The binder covers a patch of inorganic pyrophosphatase from Actinomycetes made largely of loops, where hydrophobic side chains lie among charged ones. It is an 89-residue minibinder that meets this surface mainly with two strands and two helices. Every structure and every effect on binding described here is computed, not measured.

Target sequence: MGKPTDPGTTSLALARGFLGRRVRVAVDRPLGSRHPRAGFRYELNYGYLPGVVAPDGDDLDAYLLGVEAPVSEAEGVCVAIVHRLYEDDDKLVVLVGDGDPPGDVRLRELVGFQEGDRPYEIIRADTEP

Starting binder: SNFMETIKMTAKEAIEKAKELLKEKGKPMGIIKRGDYAYIWMINPDDPDDEDFYKNHEPVDPNAPPIKLEEGKVYIIENLDQAKKLLKQ

The predicted pose of the binder on its target:
């Protein structure tokens, strides 16, 4: 029997387990599509990790980088977490291909279409020795 | 707004900065405490995503007792009377 998310497990705790790992993302908001309520266009492919249930009961969401056309799915490496400070609803950042991950300034530009001015932190696996 | 996202402030500093921005911009401010730091942002009521803050969070009651910021709770201040309730962090 699979385990549901434990009481007290946060979205961040779940998301941290994916940093540096290869994951598959199913895209339900393809690049260029509109958000059904807010009306903004998705400037990245955006989706979720099938079967990875976050504390809100939905699958864990992810931004896809490195894909410049709309797709229905992709695989890549989780290179960062968008850790929303105002809710328990973190997003993975998944890089498709072997390019260099963006730095924090560029990443904020890339996700700004959805994140706006609301407070979040970018969390990485990398730490200097 | 990028500048505001990256500044780590104590709760006291964040409340004072939010009061300054309230006076300067005349727009509501969100405040949240995470650990030893607090973060602020300007709420744009014309943005549907920002309007969602009002669905899930009530503005600070200017007649309530003074409030100590609770970890992870969103506070909305729309004027200085509300801001005065967020004292002594």

Each candidate is made from the incumbent, the best design so far, and compared with it. Residues belong to the binder unless marked as the target's.

## Candidate 1

Is binding lost with E5R/I32S/R34L?

Result: Yes, predicted binding declines sharply. In the incumbent, E5 in helix 1 forms a salt bridge with target R108. On strand 1, I32 rests against target L85 and Y86, while R34 packs against target L85 and hydrogen-bonds to its backbone. The variant cannot be placed reliably; charge reversal, reduced packing and a lost hydrogen bond could all contribute.

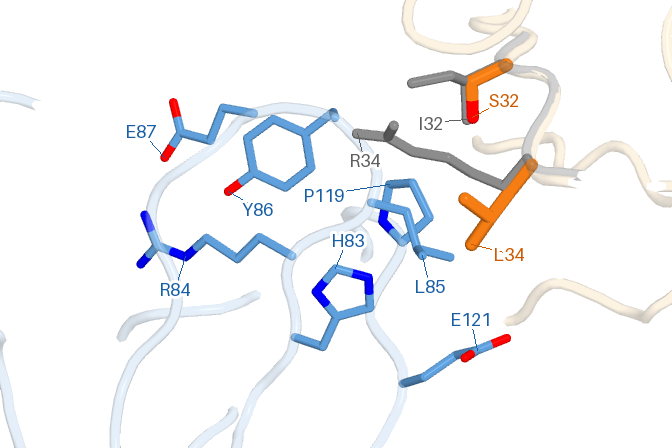
R34L and I32S overlaid on the incumbent's pose near target L85 and Y86, with old side chains gray, new ones orange and target residues blue. Only one of the repeated predictions is pictured each time, with dashes for its possible hydrogen bonds; some don't hold up in repeat predictions, and the text doesn't count them.

## Candidate 2

If T6Y/W41Y/D52E were made, would it lose grip on the target?

Result: Yes, its grip is predicted to loosen. T6 and D52 only graze target R108 and R37, respectively, whereas W41 on strand 2 lies against target R118 and P119. Shrinking that broad ring may cost packing, but no dependable pose emerges and the substitutions cannot be separated.

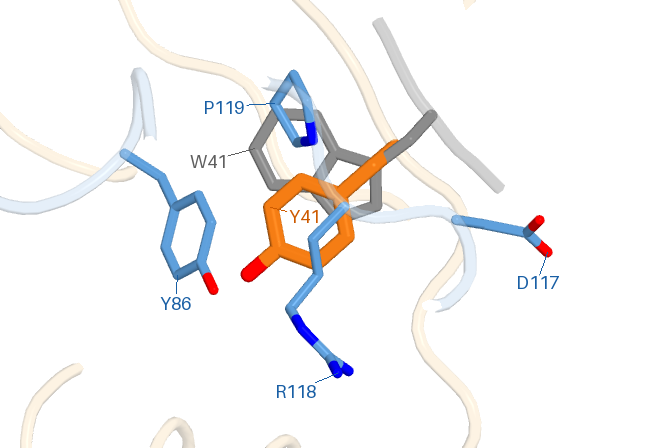
W41Y beside target Y86, R118 and P119.

## Candidate 3

True or false: E5L/R34E/Y39N binds less tightly than the incumbent.

Result: True, it is predicted to bind far less tightly. Leucine cannot keep the E5 salt bridge, glutamate cannot donate the R34 hydrogen bond, and asparagine lacks the reach of Y39, which extends from strand 2 to target L85 and E121. With no trustworthy pose, these remain possible causes.

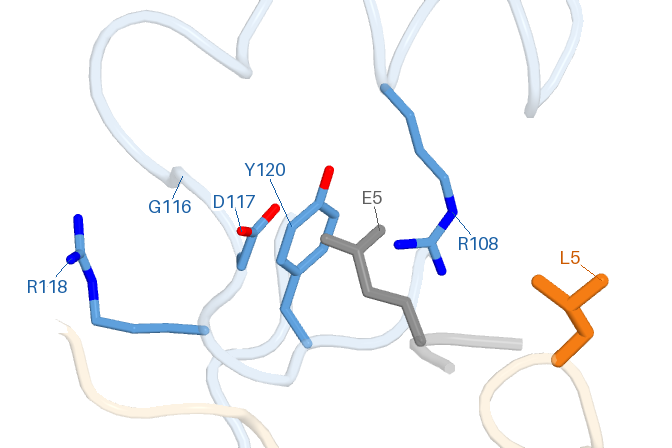
E5L overlaid on the incumbent's pose near target R108 and D117.

## Candidate 4

Is K8G worth synthesizing for tighter binding?

Result: Probably not; predicted binding looks unchanged. Loop residue K8 only brushes target E121, and glycine makes no lasting contact, so there seems little to lose.

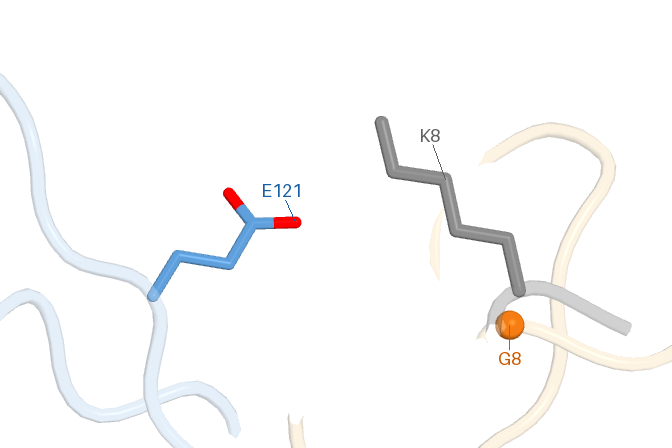
K8G near target E121.

## Candidate 5

Is binding lost with E5Y?

Result: No, it is preserved in the prediction. E5 pairs with target R108 but also sits near the like-charged target D117. Tyrosine instead hydrogen-bonds to the backbone of target D117 and R118 and packs against both and target P119. The new contacts may simply offset the lost salt bridge, and E5 stays.

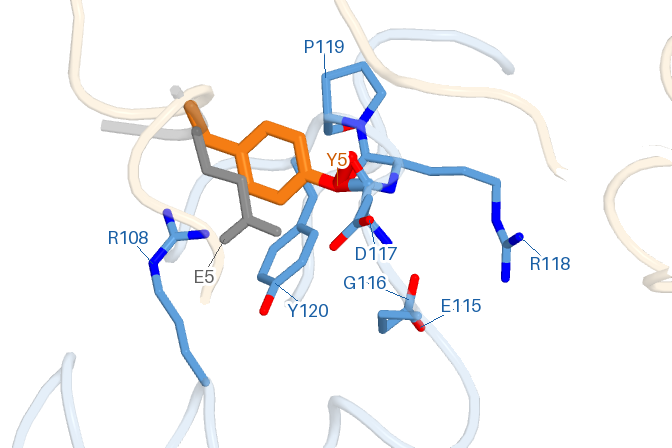
E5Y among target R108, D117, R118 and P119.

## Candidate 6

Would S1N/I32F/D49E lose grip on the target?

Result: Yes, a looser grip is expected. S1 scarcely reaches target D117, I32 lies on target L85 and Y86, and D49 in helix 3 pairs with target R118. Phenylalanine might crowd its site, or the longer glutamate might misplace the charge, but the variant's position is too uncertain to tell.

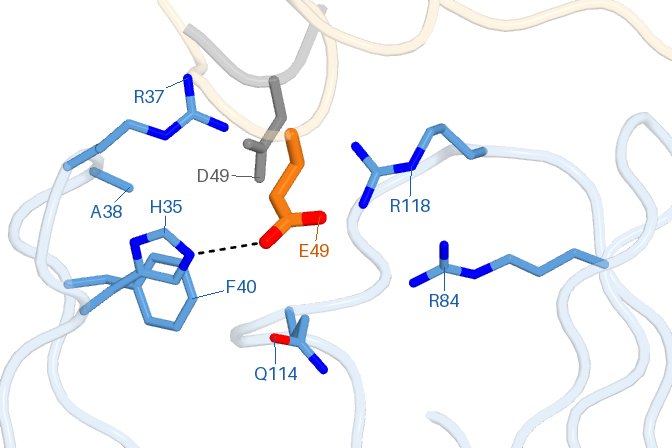
D49E near target A38, F40 and R118.

## Candidate 7

True or false: F53W binds less tightly than the incumbent.

Result: True, its computed binding is weaker. F53 in helix 3 nestles against target Y86 and R118. Tryptophan yields no reliable pose, which suggests that its larger double ring fits this space poorly.

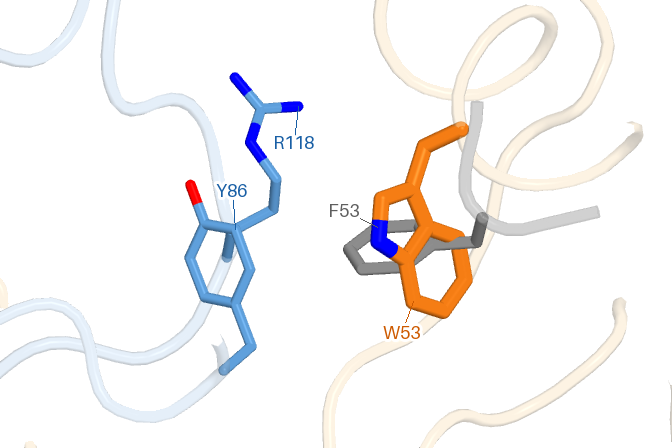
F53W overlaid on the incumbent's pose beside target Y86 and R118.

## Candidate 8

Is D52S worth making if the goal is tighter binding?

Result: Probably not; modelled binding is about the same. D52 in helix 3 has only a glancing contact with target R37, and serine has no steady partner. The position appears peripheral in this incumbent.

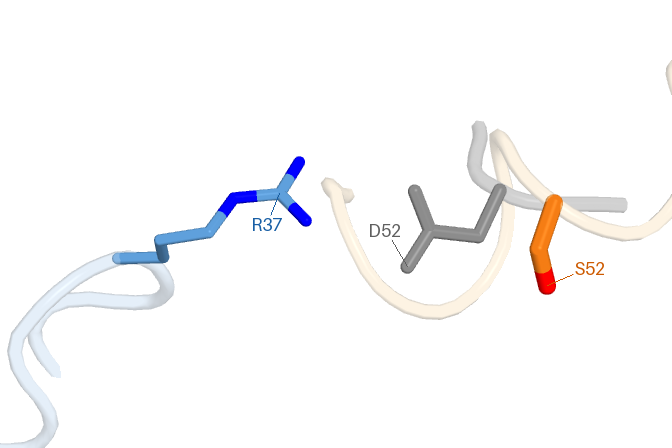
D52S near target R37.

## Candidate 9

Is binding lost with D50R/D52Q/F53Y?

Result: No, predicted binding holds. In helix 3, position 50 gives up its salt bridge to target R118, Q52 meets target E87, and Y53 keeps target Y86 but leaves target R118. The binder also shifts: W41 reaches target Y86, while D49 pairs with target R84 and hydrogen-bonds to target Y86. This rearrangement may compensate for the losses.

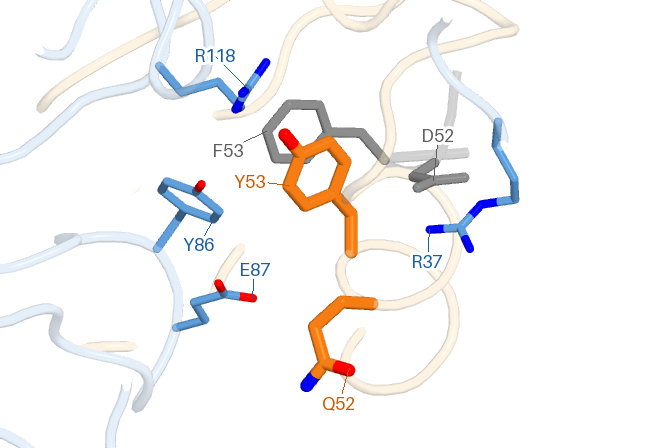
F53Y and D52Q with target R37, Y86, E87 and R118.

## Candidate 10

If R34E were made, would it lose grip?

Result: Yes, its predicted grip loosens greatly, leaving no dependable pose. Arginine lays its long side chain on target L85 and donates a hydrogen bond to that residue's backbone. Glutamate is shorter, oppositely charged and unable to donate, which plausibly explains the drop. It could also suffice to explain candidate 3.

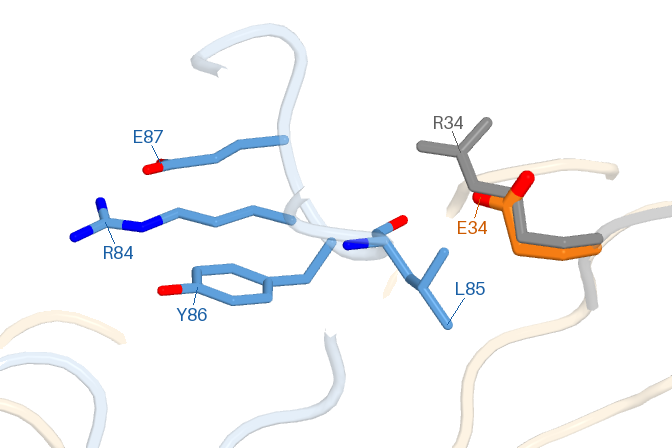
R34E beside target L85, Y86 and E87.

## Candidate 11

True or false: D49M binds less tightly than the incumbent.

Result: False; it is predicted to bind far more tightly. Position 49 trades its salt bridge with target R118 for packing against target A38 and F40. The P48 backbone gains a hydrogen bond to target R37, although K55 now approaches that same positive residue. Covering a hydrophobic patch probably outweighs the ion pair, especially as D50 already engages target R118. This variant replaces the starting design as incumbent.

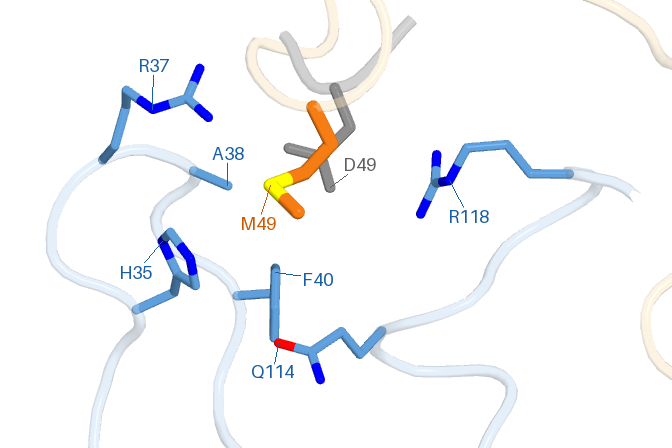
D49M among target R37, A38, F40 and R118.

## Candidate 12

Is Y39H worth synthesizing for tighter binding?

Result: Probably not; computed binding hardly moves. Histidine keeps the packing against target L85 but drops the hydrogen bond to target E121, suggesting that this bond is dispensable. The incumbent stands.

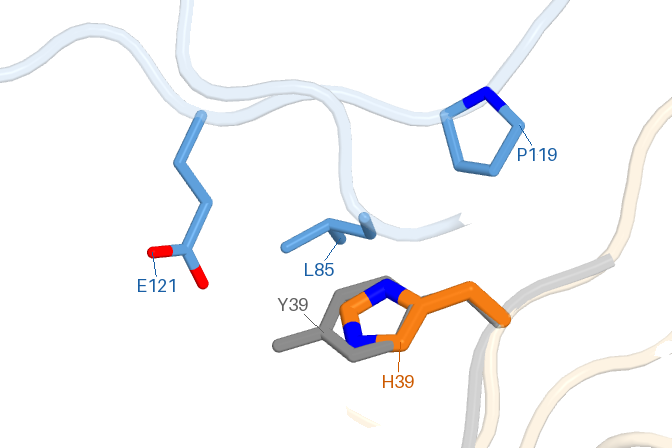
Y39H beside target L85, P119 and E121.

## Candidate 13

Is binding lost with K8Q/R34V/Y39R?

Result: Yes, predicted binding declines. Q8 has no stable contact, and V34 still touches target L85 but cannot hydrogen-bond to its backbone. R39 gains a salt bridge with target E121 and a hydrogen bond to the backbone of target Y120, yet sits near the positive target R108. That repulsion or the missing R34 bond may outweigh the gains.

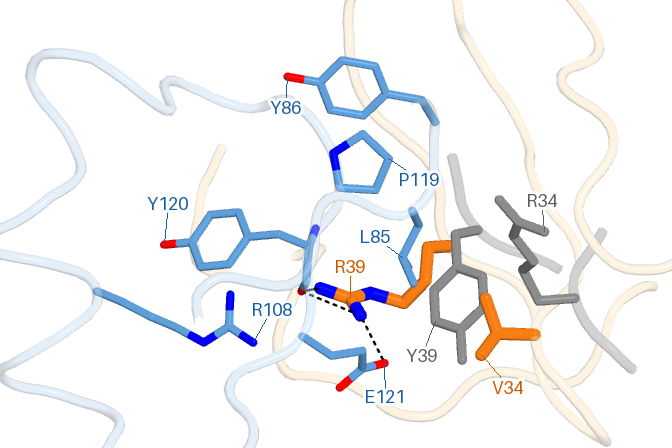
Y39R and R34V with target L85, R108, Y120 and E121.

## Candidate 14

Would I43V/M49D/H57L lose grip on the target?

Result: Yes, a much looser grip is predicted, and the pose becomes uncertain. Loop residues I43 and H57 have no steady contact with the target, whereas M49 covers target A38 and F40. Given candidate 11, the return to aspartate is the likeliest cause, though the loop substitutions may contribute.

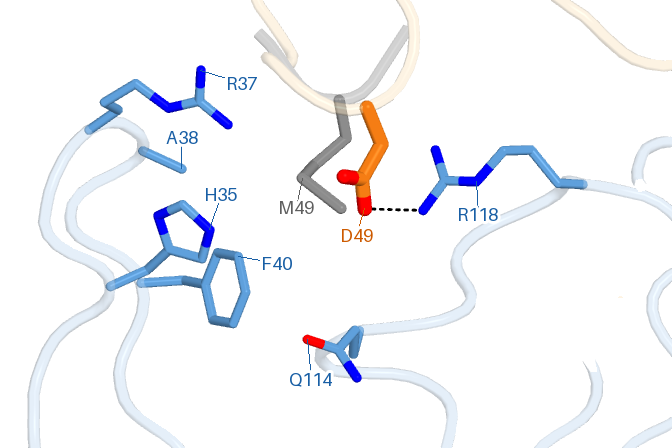
M49D near target A38, F40 and R118.

## Candidate 15

True or false: Y37N/Y39H/D52Q binds less tightly than the incumbent.

Result: False; modelled binding is tighter. On strand 2, position 37 has no lasting contact before or after, while H39 gives up target E121 and packs against target L85 and P119. D52, by now paired with target R37, becomes a glutamine resting on target Y86. W41 adds target D117 and M49 adds target H35, while target R37 loses both its P48 hydrogen bond and its unfavorable neighbor K55.

Broader packing and less repulsion may explain the gain, but no single substitution can claim it, and Y39H alone is neutral. All three pass into the new incumbent.

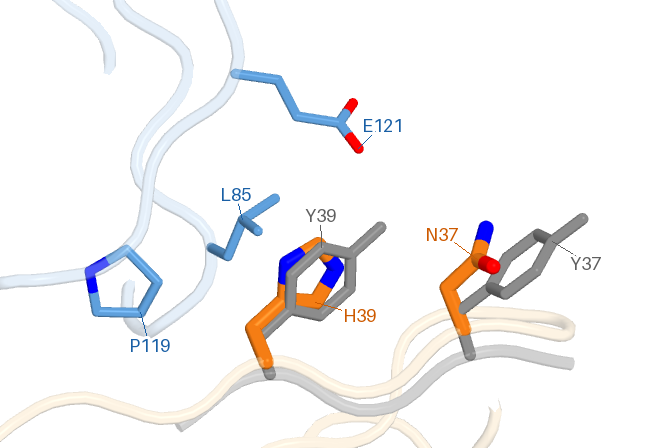
Y39H and Y37N with target L85, P119 and E121.

## Candidate 16

Is D47Y worth making for tighter binding?

Result: No, it is expected to bind far worse. Loop residue D47 just skims target R118. Tyrosine reaches target A38, but the binder shifts and I32 loses target L85. The new local contact seems to come at the expense of the overall fit.

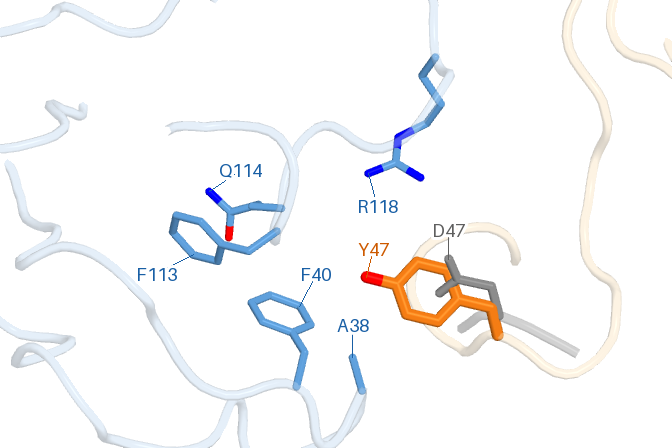
D47Y near target A38, F40 and R118.

## Candidate 17

Is binding lost with G26K?

Result: No, predicted binding is essentially preserved. Neither residue at this loop position holds a contact with the target. K8 gains a salt bridge to target E121 without evident benefit, and the substitution is not kept.

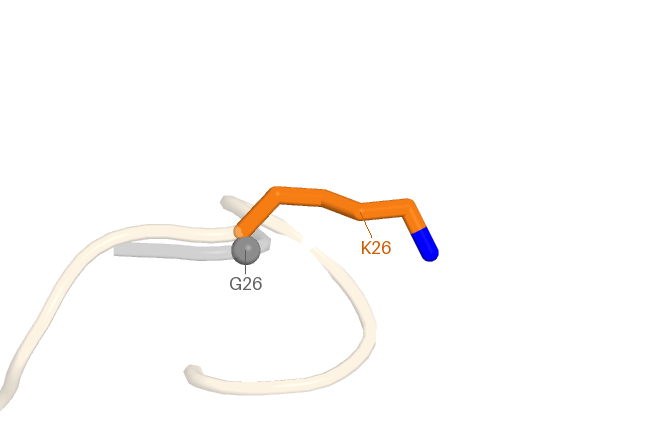
G26K, with no target residue close enough to draw.

## What the target wants

The best design is candidate 15, which carries Y37N/Y39H/D49M/D52Q and is predicted to bind far better than the start.

Final binder: SNFMETIKMTAKEAIEKAKELLKEKGKPMGIIKRGDNAHIWMINPDDPMDEQFYKNHEPVDPNAPPIKLEEGKVYIIENLDQAKKLLKQ

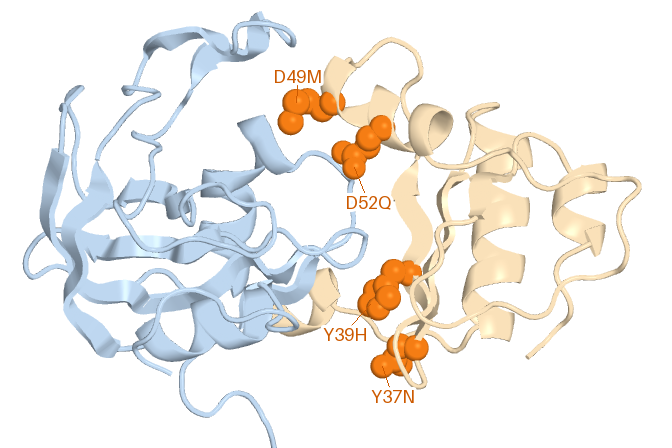
The final complex, with the target pale blue, the binder pale orange and side chains changed from the start as orange spheres.

The predictions favor a hydrophobic side chain at position 49, where methionine covers target H35, A38 and F40, and a long hydrogen-bond donor at 34, where arginine reaches the backbone of target L85. Around target L85 and Y86, they favor packing by I32, H39, Q52, F53 and V74, with the broad W41 ring across target D117, R118 and P119. The acidic E5, D50 and E51 pair with target R108, R118 and R37, respectively, although the first two salt bridges appear replaceable when other contacts form.

The predictions disfavor an acid at 34 or 49, tryptophan at 53 and tyrosine at 47. Serine or phenylalanine at 32, arginine at 39 and tyrosine at 41 also merit caution, though each is tested only alongside other substitutions.